User: What surface does this minibinder cover on its target, a histidine phosphatase family protein from Bacillaceae?

Target: MELTLIRHLPTEWNEKGVLQGSKDIPILELTDENREEIEINKEMLKPTYSLILTSELTRTQQTAKGYGYDCFEIDPLLNELNFGDFEGKEKKLLIETYKNEWYTHPGEIMLGEKISNLEKRVHTFLQKYKDFESILVFGHGSWIRACVSYLKFGTINNMNQLEIKNNQLLTIKVREEEHKIGRHHI

Starting binder: MEITTNKEDNSSVVLYDTETGDEMVIFLGSPYDNIDLVAEKFQEIADENPDATPDEVFQLFFEKYDIMELLKQ

A model of the two together, with the target as the first chain:
Amino acid sequence: MELTLIRHLPTEWNEKGVLQGSKDIPILELTDENREEIEINKEMLKPTYSLILTSELTRTQQTAKGYGYDCFEIDPLLNELNFGDFEGKEKKLLIETYKNEWYTHPGEIMLGEKISNLEKRVHTFLQKYKDFESILVFGHGSWIRACVSYLKFGTINNMNQLEIKNNQLLTIKVREEEHKIGRHHI
Amino acid sequence: MEITTNKEDNSSVVLYDTETGDEMVIFLGSPYDNIDLVAEKFQEIADENPDATPDEVFQLFFEKYDIMELLKQ
């Protein structure tokens, strides 16, 4: 399976530097720069995909439409991490609360959900879609970082050591044996 | 290994392996005056462990240091 991931375009809360999570914040009006970045990214895309997916959150669907996709499927497995009481607050407060654990063992942290639930959603997503040849996803920062960490290291423990910018595009070739390589233990 | 800092709004420490091109980024979520001390401690560990990957240097750092205690010095 070839998996192409795009983090949604910027929202007002991204510009304010506050966590969004489960809050349904729409994207900002597209600037000329945003439109140029979209056109550059579109050169990296296939003419067609077996499936085009978004989360339930408006910002991922608006991003898909901004790329010119009128038809896509919605999957709750792609929803952003629920940050709980940290939603609407600066990321600084989250990091100061959990300190080293945020970087080393994020899956142990309980926010609006236990962060290890994000690992389960990533695993379930990869199993659900394993037989598709090519998939395009418009998704979220924490979900994409968790997915990349999971595929590369067999755990989400490295997810907060990765950077995914708004509108960043990345493509991953997912092999049948990647989830069997022993990178996912217990 | 090259270790650099970005002191803008979302302050980060970047660990870059010049031999493999592997990169790890530690986002602090706020400007900190002592971010250079954090980078210094990462560099000391990398120098003591010349064959370590960025992930191994990262793990050794968090075994030895509390990042918030360094940032608040």
């Amino acid at each position: 399976m070839e998996l192409t991931l795009i983090r949604h375009l910027p929202t007002e809360w991204n510009e304010k530097g506050v966590l969004q999570g489960s809050k349904d914040i729409p994207i900002l009006e597209l600037t000329d720069e945003n439109r140029e970045e979209i056109e550059i990214n579109k050169e990296m895309l296939k003419p067609t995909y077996s499936l085009i997916l978004t989360s339930e959150l408006t910002r991922t669907q608006q991003t898909a439409k901004g790329y010119g996709y009128d038809c896509f499927e919605i999957d709750p497995l792609l929803n952003e991490l629920n940050f709980g009481d940290f939603e609407g607050k600066e990321k600084k407060l989250l990091i100061e609360t959990y300190k080293n654990e945020w970087y080393t063992h994020p899956g142990e942290i309980m926010l609006g959900e236990k962060i290890s639930n994000l690992e389960k959603r990533v695993h379930t997503f990869l199993q659900k879609y394993k037989d598709f040849e090519s998939i395009l996803v418009f998704g979220h920062g924490s979900w994409i970082r968790a997915c990349v960490s999971y595929l590369k290291f067999g755990t989400i423990n490295n997810m907060n050591q990765l950077e995914i910018k708004n509108n960043q595009l990345l493509t991953i070739k997912v092999r049948e044996e990647e989830h069997k390589i022993g990178r996912h233990h217990i | 290994m090259e270790i650099t800092t970005n002191k803008e709004d979302n302050s980060s420490v970047v660990l870059y392996d010049t031999e493999t091109g592997d990169e790890m980024v530690i986002f602090l979520g706020s400007p900190y005056d002592n971010i250079d001390l954090v980078a210094e401690k990462f560099q000391e560990i990398a120098d003591e462990n010349p064959d370590a990957t960025p992930d191994e240097v990262f793990q050794l750092f968090f075994e030895k240091y509390d990042i918030m205690e360094l940032l608040k010095q």

Reply: It covers a largely helical patch from target K92 to T104, and a loop carrying target N158 and Q161. Every structure and binding outcome here is a computer prediction, not a measurement. Each mutant is compared with the parent, the best design so far.

User: Binder F27 makes a backbone hydrogen bond to target Y103. Would F27D tighten or loosen the grip?

Reply: Tighten it greatly, by prediction. D27 keeps that bond and adds a salt bridge to target K91. A small polar side chain probably suits this charged neighborhood better than a large ring. This mutant becomes the parent.

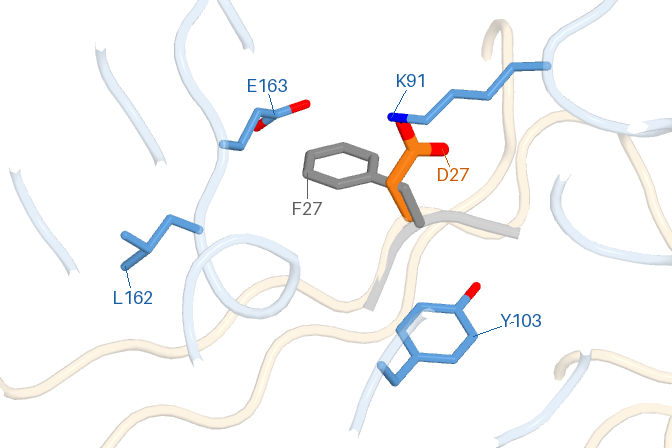
F27D near target K91, Y103, L162 and E163, with the old side chain gray, the new one orange and target residues blue. Each close-up shows one of several predicted models, with close polar atoms joined by dashes; a bond that most other predictions lack is treated as absent in the text.

User: Binder D27 pairs with target K91, S30 rests against target K92, and D66 grazes target K99 and N100. Does the D27Y, S30D, D66T mutant bind more tightly than the parent?

Reply: No; predicted binding is far weaker, and the parent stays. The mutant cannot be placed reliably, so its contacts are unknown. Restoring a ring at binder position 27 may hurt, but the substitutions cannot be separated.

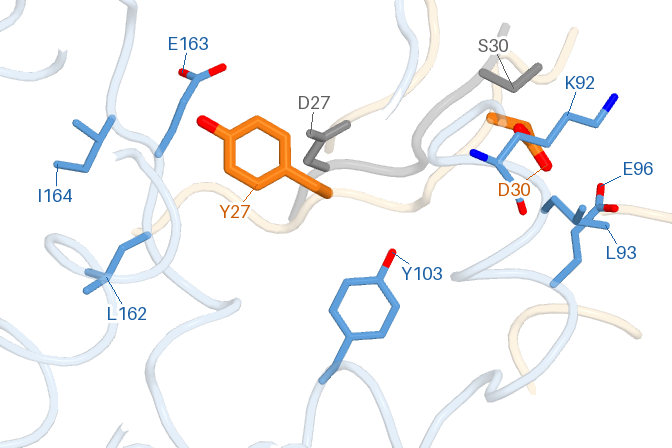
D27Y and S30D overlaid on the parent's pose, with target K92, L93, E96, Y103, L162, E163 and I164.

User: Binder I67 lies against target Y103 and has a backbone hydrogen bond to target N100. Would I67N leave it binding any differently?

Reply: Yes, much more weakly in the model, so I67 stays. No dependable bound arrangement emerges. Isoleucine branches close to the backbone, and that shape may provide a fit that asparagine cannot.

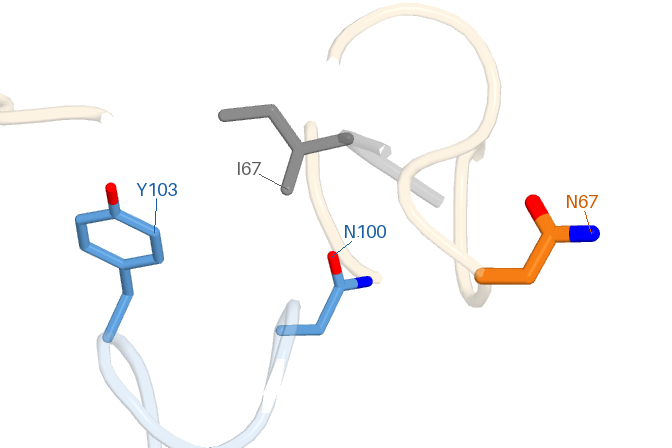
I67N overlaid on the parent's pose, with target N100 and Y103.

User: Binder S12 has no lasting contact with the target. Does S12K reduce affinity?

Reply: No, computed affinity stays about level, and the parent is kept. K12 reaches target E163 and forms a salt bridge. The cost of shedding water and fixing a flexible lysine may cancel the attraction.

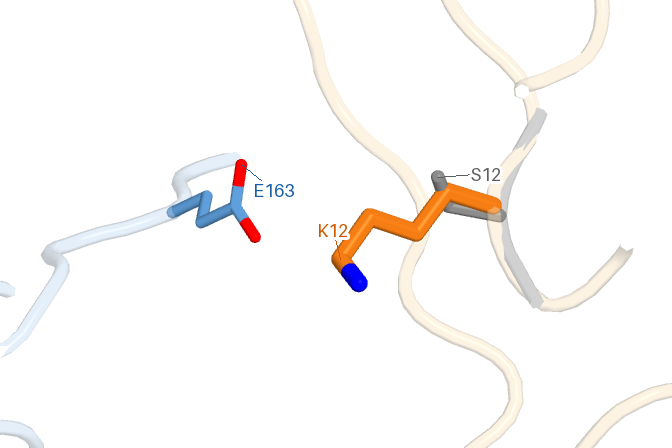
S12K with target E163.

User: Binder I26 touches target Y103, D27 bonds with target K91 and Y103, and D55 hydrogen-bonds to target N158. Is the binder improved by I26V, D27N and D55S?

Reply: It appears not; the prediction hardly moves, and the parent stands. V26 still touches target Y103, and N27 keeps the backbone bond without the salt bridge. S55 only skims the target, while binder M24 gains contact with target F153. Unless the changes offset one another, being small and polar may matter more at binder position 27 than being charged.

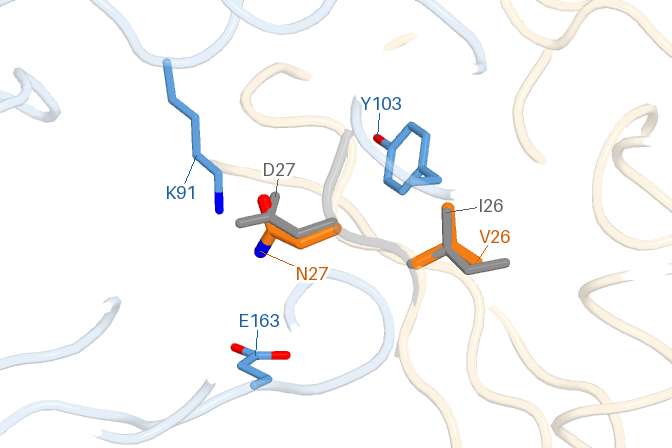
D27N and I26V with target K91, Y103 and E163.

User: Binder F62 sits against target N100, Y103 and T104. Would ordering F62Y give me a better binder?

Reply: No, a much worse one is expected, so F62 stays. Y62 still meets target N100 and T104 but loses Y103, although binder M68 picks up target I95. The added hydroxyl probably fits poorly and shifts the ring away from its aromatic partner.

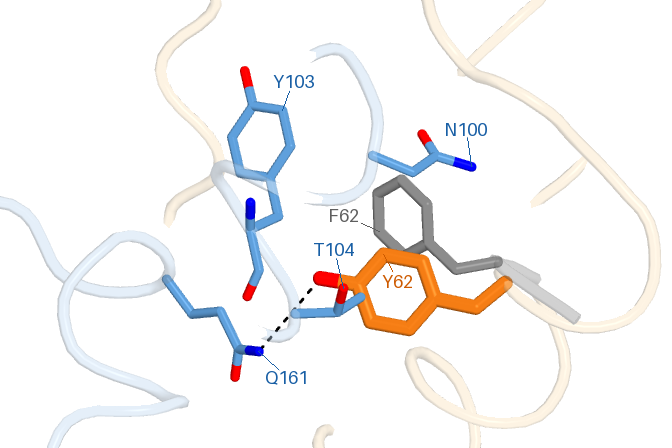
F62Y with target N100, Y103, T104 and Q161.

User: Binder F58, in the same helix as F62, touches target Y103 and Q161, while binder E23 has no steady partner. Would E23D, F58L and F62Y together tighten or loosen the grip?

Reply: Loosen it sharply, the model suggests, and none is kept. D23 remains out of contact, L58 touches only target Q161, and binder I67 loses its backbone bond to target N100. Y62 retains target Y103 this time, so losing that contact cannot explain both F62Y mutants. The hydroxyl remains a plausible cause.

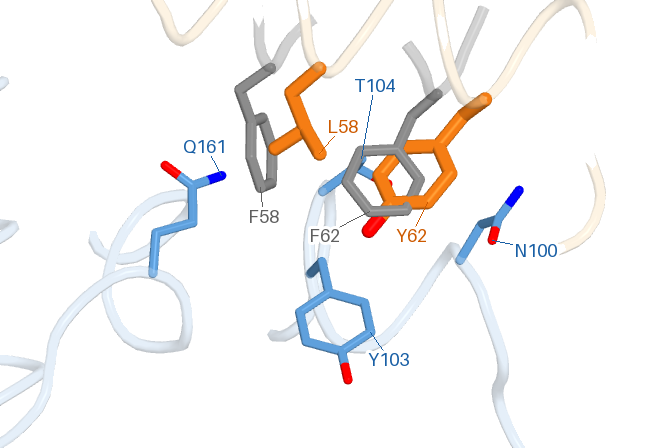
F62Y and F58L with target N100, Y103, T104 and Q161.

User: Binder M68, in the third helix, lies along target E96 and K99. Does the M68Q mutant bind more tightly?

Reply: No; modelled binding is weaker, so M68 stays. Q68 touches the same residues, so the contacts alone do not explain it. Methionine's flexible, nonpolar chain may cover the carbon stretches of those charged side chains better than an amide does.

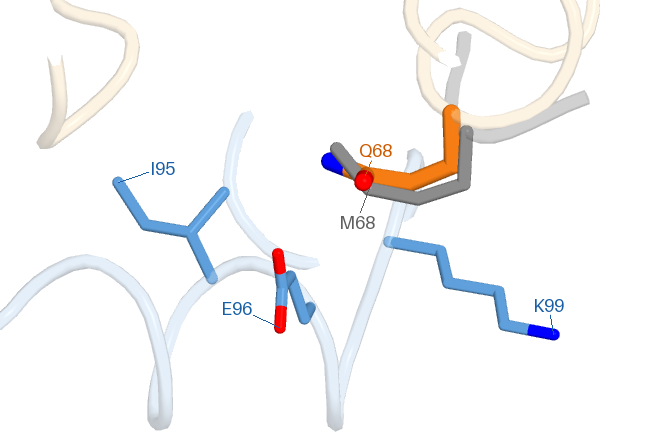
M68Q with target I95, E96 and K99.

User: Binder D22 brushes target K152, F58 meets target Y103 and Q161, and I67 meets target N100 and Y103. Would D22W, F58Y and I67T change binding?

Reply: No, essentially no difference is predicted, and the parent remains. W22 lies against target K152 and L162, and Y58 adds a hydrogen bond to the target Y103 backbone. T67 hydrogen-bonds to target N100 but leaves Y103. Binder D55 gains a bond to target Q161, while binder Y32 loses its bond to target E96 and M68 loses target K99. Gains may balance losses, and threonine may be tolerated because it branches like isoleucine.

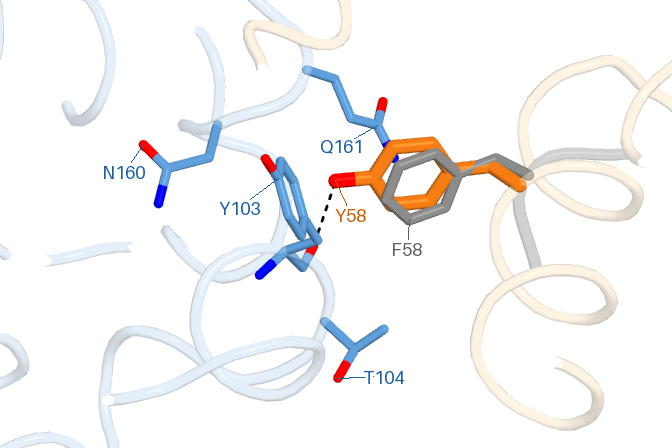
F58Y with target Y103, T104, N160 and Q161.

User: Binder M24 touches target Q161, while F62 and I67 both engage target N100 and Y103. Do M24S, F62L and I67Q reduce affinity?

Reply: Yes, predicted affinity falls steeply, and all are dropped. There is no trustworthy pose to inspect. Altering both of these hydrophobic neighbors of target Y103 may undermine the interface, though no single substitution can be blamed.

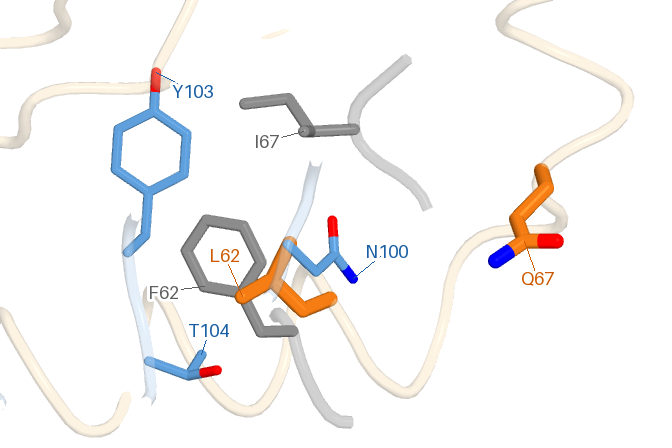
I67Q and F62L overlaid on the parent's pose, with target N100, Y103 and T104.

User: Binder V25 pairs backbones with target Q161 and touches E163. Binder Y32 hydrogen-bonds to target E96, and M68 lies along target E96 and K99. Is the binder improved by V25F, Y32F and M68F?

Reply: It appears not; computed binding worsens greatly, so the parent stays. F25 keeps valine's contacts and F68 adds target I95. However, F32 lacks the hydroxyl for bonding to target E96, and binder I67 comes away from target Y103. The missing bond, the added bulk or both could be responsible.

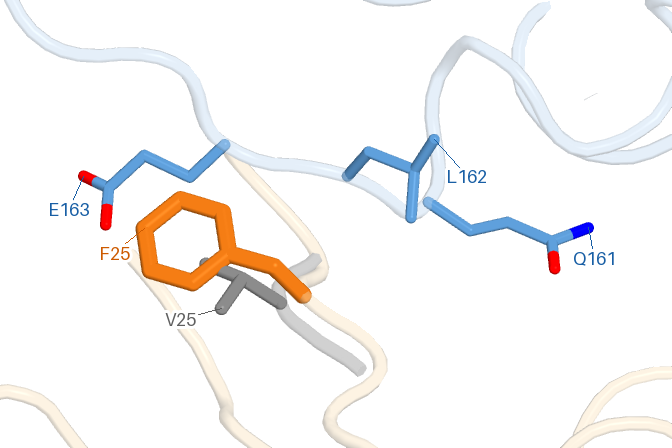
V25F with target Q161, L162 and E163.

User: Binder S12 has no regular contact, V25 meets target Q161 and E163, and I67 meets target N100 and Y103. Would ordering S12A, V25Y and I67F give me a better binder?

Reply: No, a far worse one by prediction, and none carries forward. A12 stays clear of the target, and Y25 adds a hydrogen bond to target E163. F67 spreads across target I95, K99, N100 and Y103 but loses the backbone bond to N100. Large rings may touch more surface while disturbing the close fit.

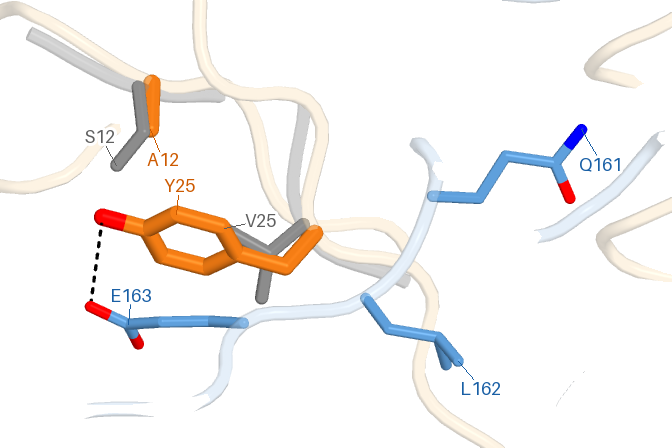
V25Y and S12A with target Q161, L162 and E163.

User: Back to binder M68, beside target E96 and K99: would M68D tighten or loosen the grip?

Reply: Loosen it severely in the model, so M68 remains. D68 touches only target K99, binder Y32 loses its bond to target E96, and binder D27 ends up near the like-charged target E163. Aspartate probably gives up methionine's nonpolar reach and also repels target E96, which would explain why it fares worse than glutamine.

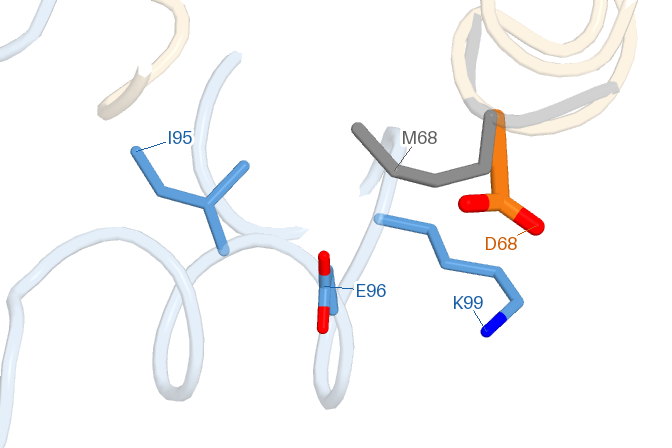
M68D with target I95, E96 and K99.

User: Binder F42, in the first helix, makes no consistent contact with the target. Does the F42L mutant bind more tightly?

Reply: Yes, it is predicted to, and it becomes the parent, with F27D retained. L42 has no steady target contact either. Elsewhere, binder M24 gains target F153 and L162, D55 trades its bond to target N158 for contact with F153, and binder F58 loses target Y103. The effect seems indirect, perhaps through repacking within the binder.

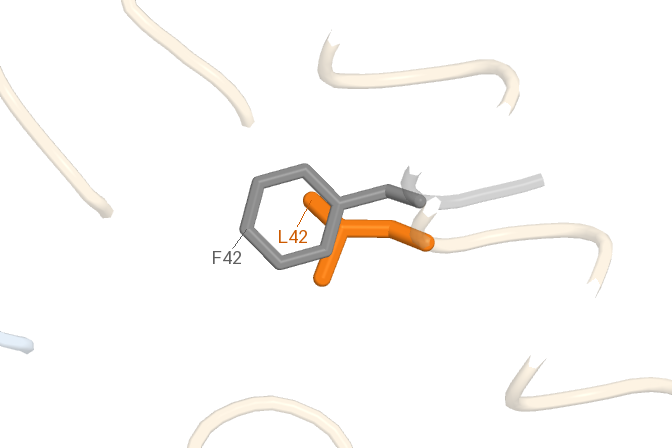
F42L, with no target residue close enough to be drawn.

User: Binder S30 sits in a loop against target K92. Would S30G leave it binding any differently?

Reply: No, expected binding is much the same, so the parent is unchanged. G30 scarcely reaches target K92, but binder G29 and P31 form backbone hydrogen bonds with that lysine, and Y32 settles against it. Glycine may let the loop fit more closely, at an offsetting cost in flexibility.

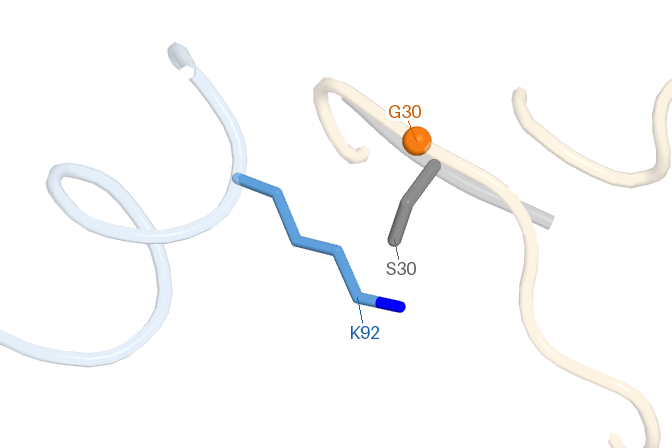
S30G with target K92.

User: In this parent, binder S12 has no stable partner, S30 touches target K92, and F58 touches target Q161. Do S12K, S30G and F58I reduce affinity?

Reply: No, they raise predicted affinity, and all are kept. K12 forms a salt bridge with target E163, the loop around G30 bonds to target K92, and I58 still touches target Q161. Binder M24 loses target L162, and F62 loses a backbone bond to target N100. S12K alone is neutral on an earlier parent, as is S30G on this one, but F58I is never tested alone. The gain could come from it or from the combination.

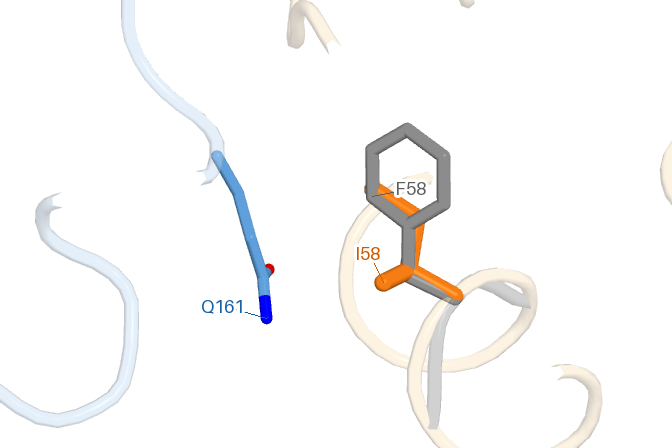
F58I with target Q161.

User: Which design comes out best overall?

Reply: That last mutant, carrying S12K, F27D, S30G, F42L and F58I. It is predicted to bind far better than the start, with a confidently modelled interface.

Final binder: MEITTNKEDNSKVVLYDTETGDEMVIDLGGPYDNIDLVAEKLQEIADENPDATPDEVIQLFFEKYDIMELLKQ

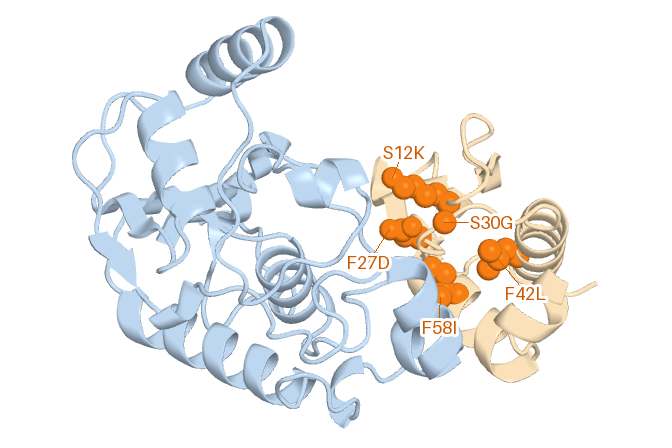
The whole final complex, with the target pale blue, the binder pale orange and side chains that differ from the start as orange spheres.

User: What does this target want from a binder?

Reply: The predictions favor a close hydrophobic fit around target Y103 and N100. On the binder, that means phenylalanine at 62 and compact side chains branched near the backbone at 26 and 67. They also favor a flexible, nonpolar methionine at 68, along target E96 and K99, and a small polar residue at 27, near target K91.

Around that center, the best design pairs the binder V25 backbone with target Q161, bonds binder Y32 to target E96, and rests binder M24 against target F153 and Q161. Leucine is favored at binder position 42, away from the interface, while K12, G30 and I58 are supported only as a set.

The predictions disfavor tyrosine at binder position 62, asparagine at 67, and glutamine or especially aspartate at 68. Rings at 27 also fare badly, as do those at 25, 67 and 68, though the latter appear only alongside other substitutions. An extra salt bridge or hydrogen bond does not by itself promise better predicted binding.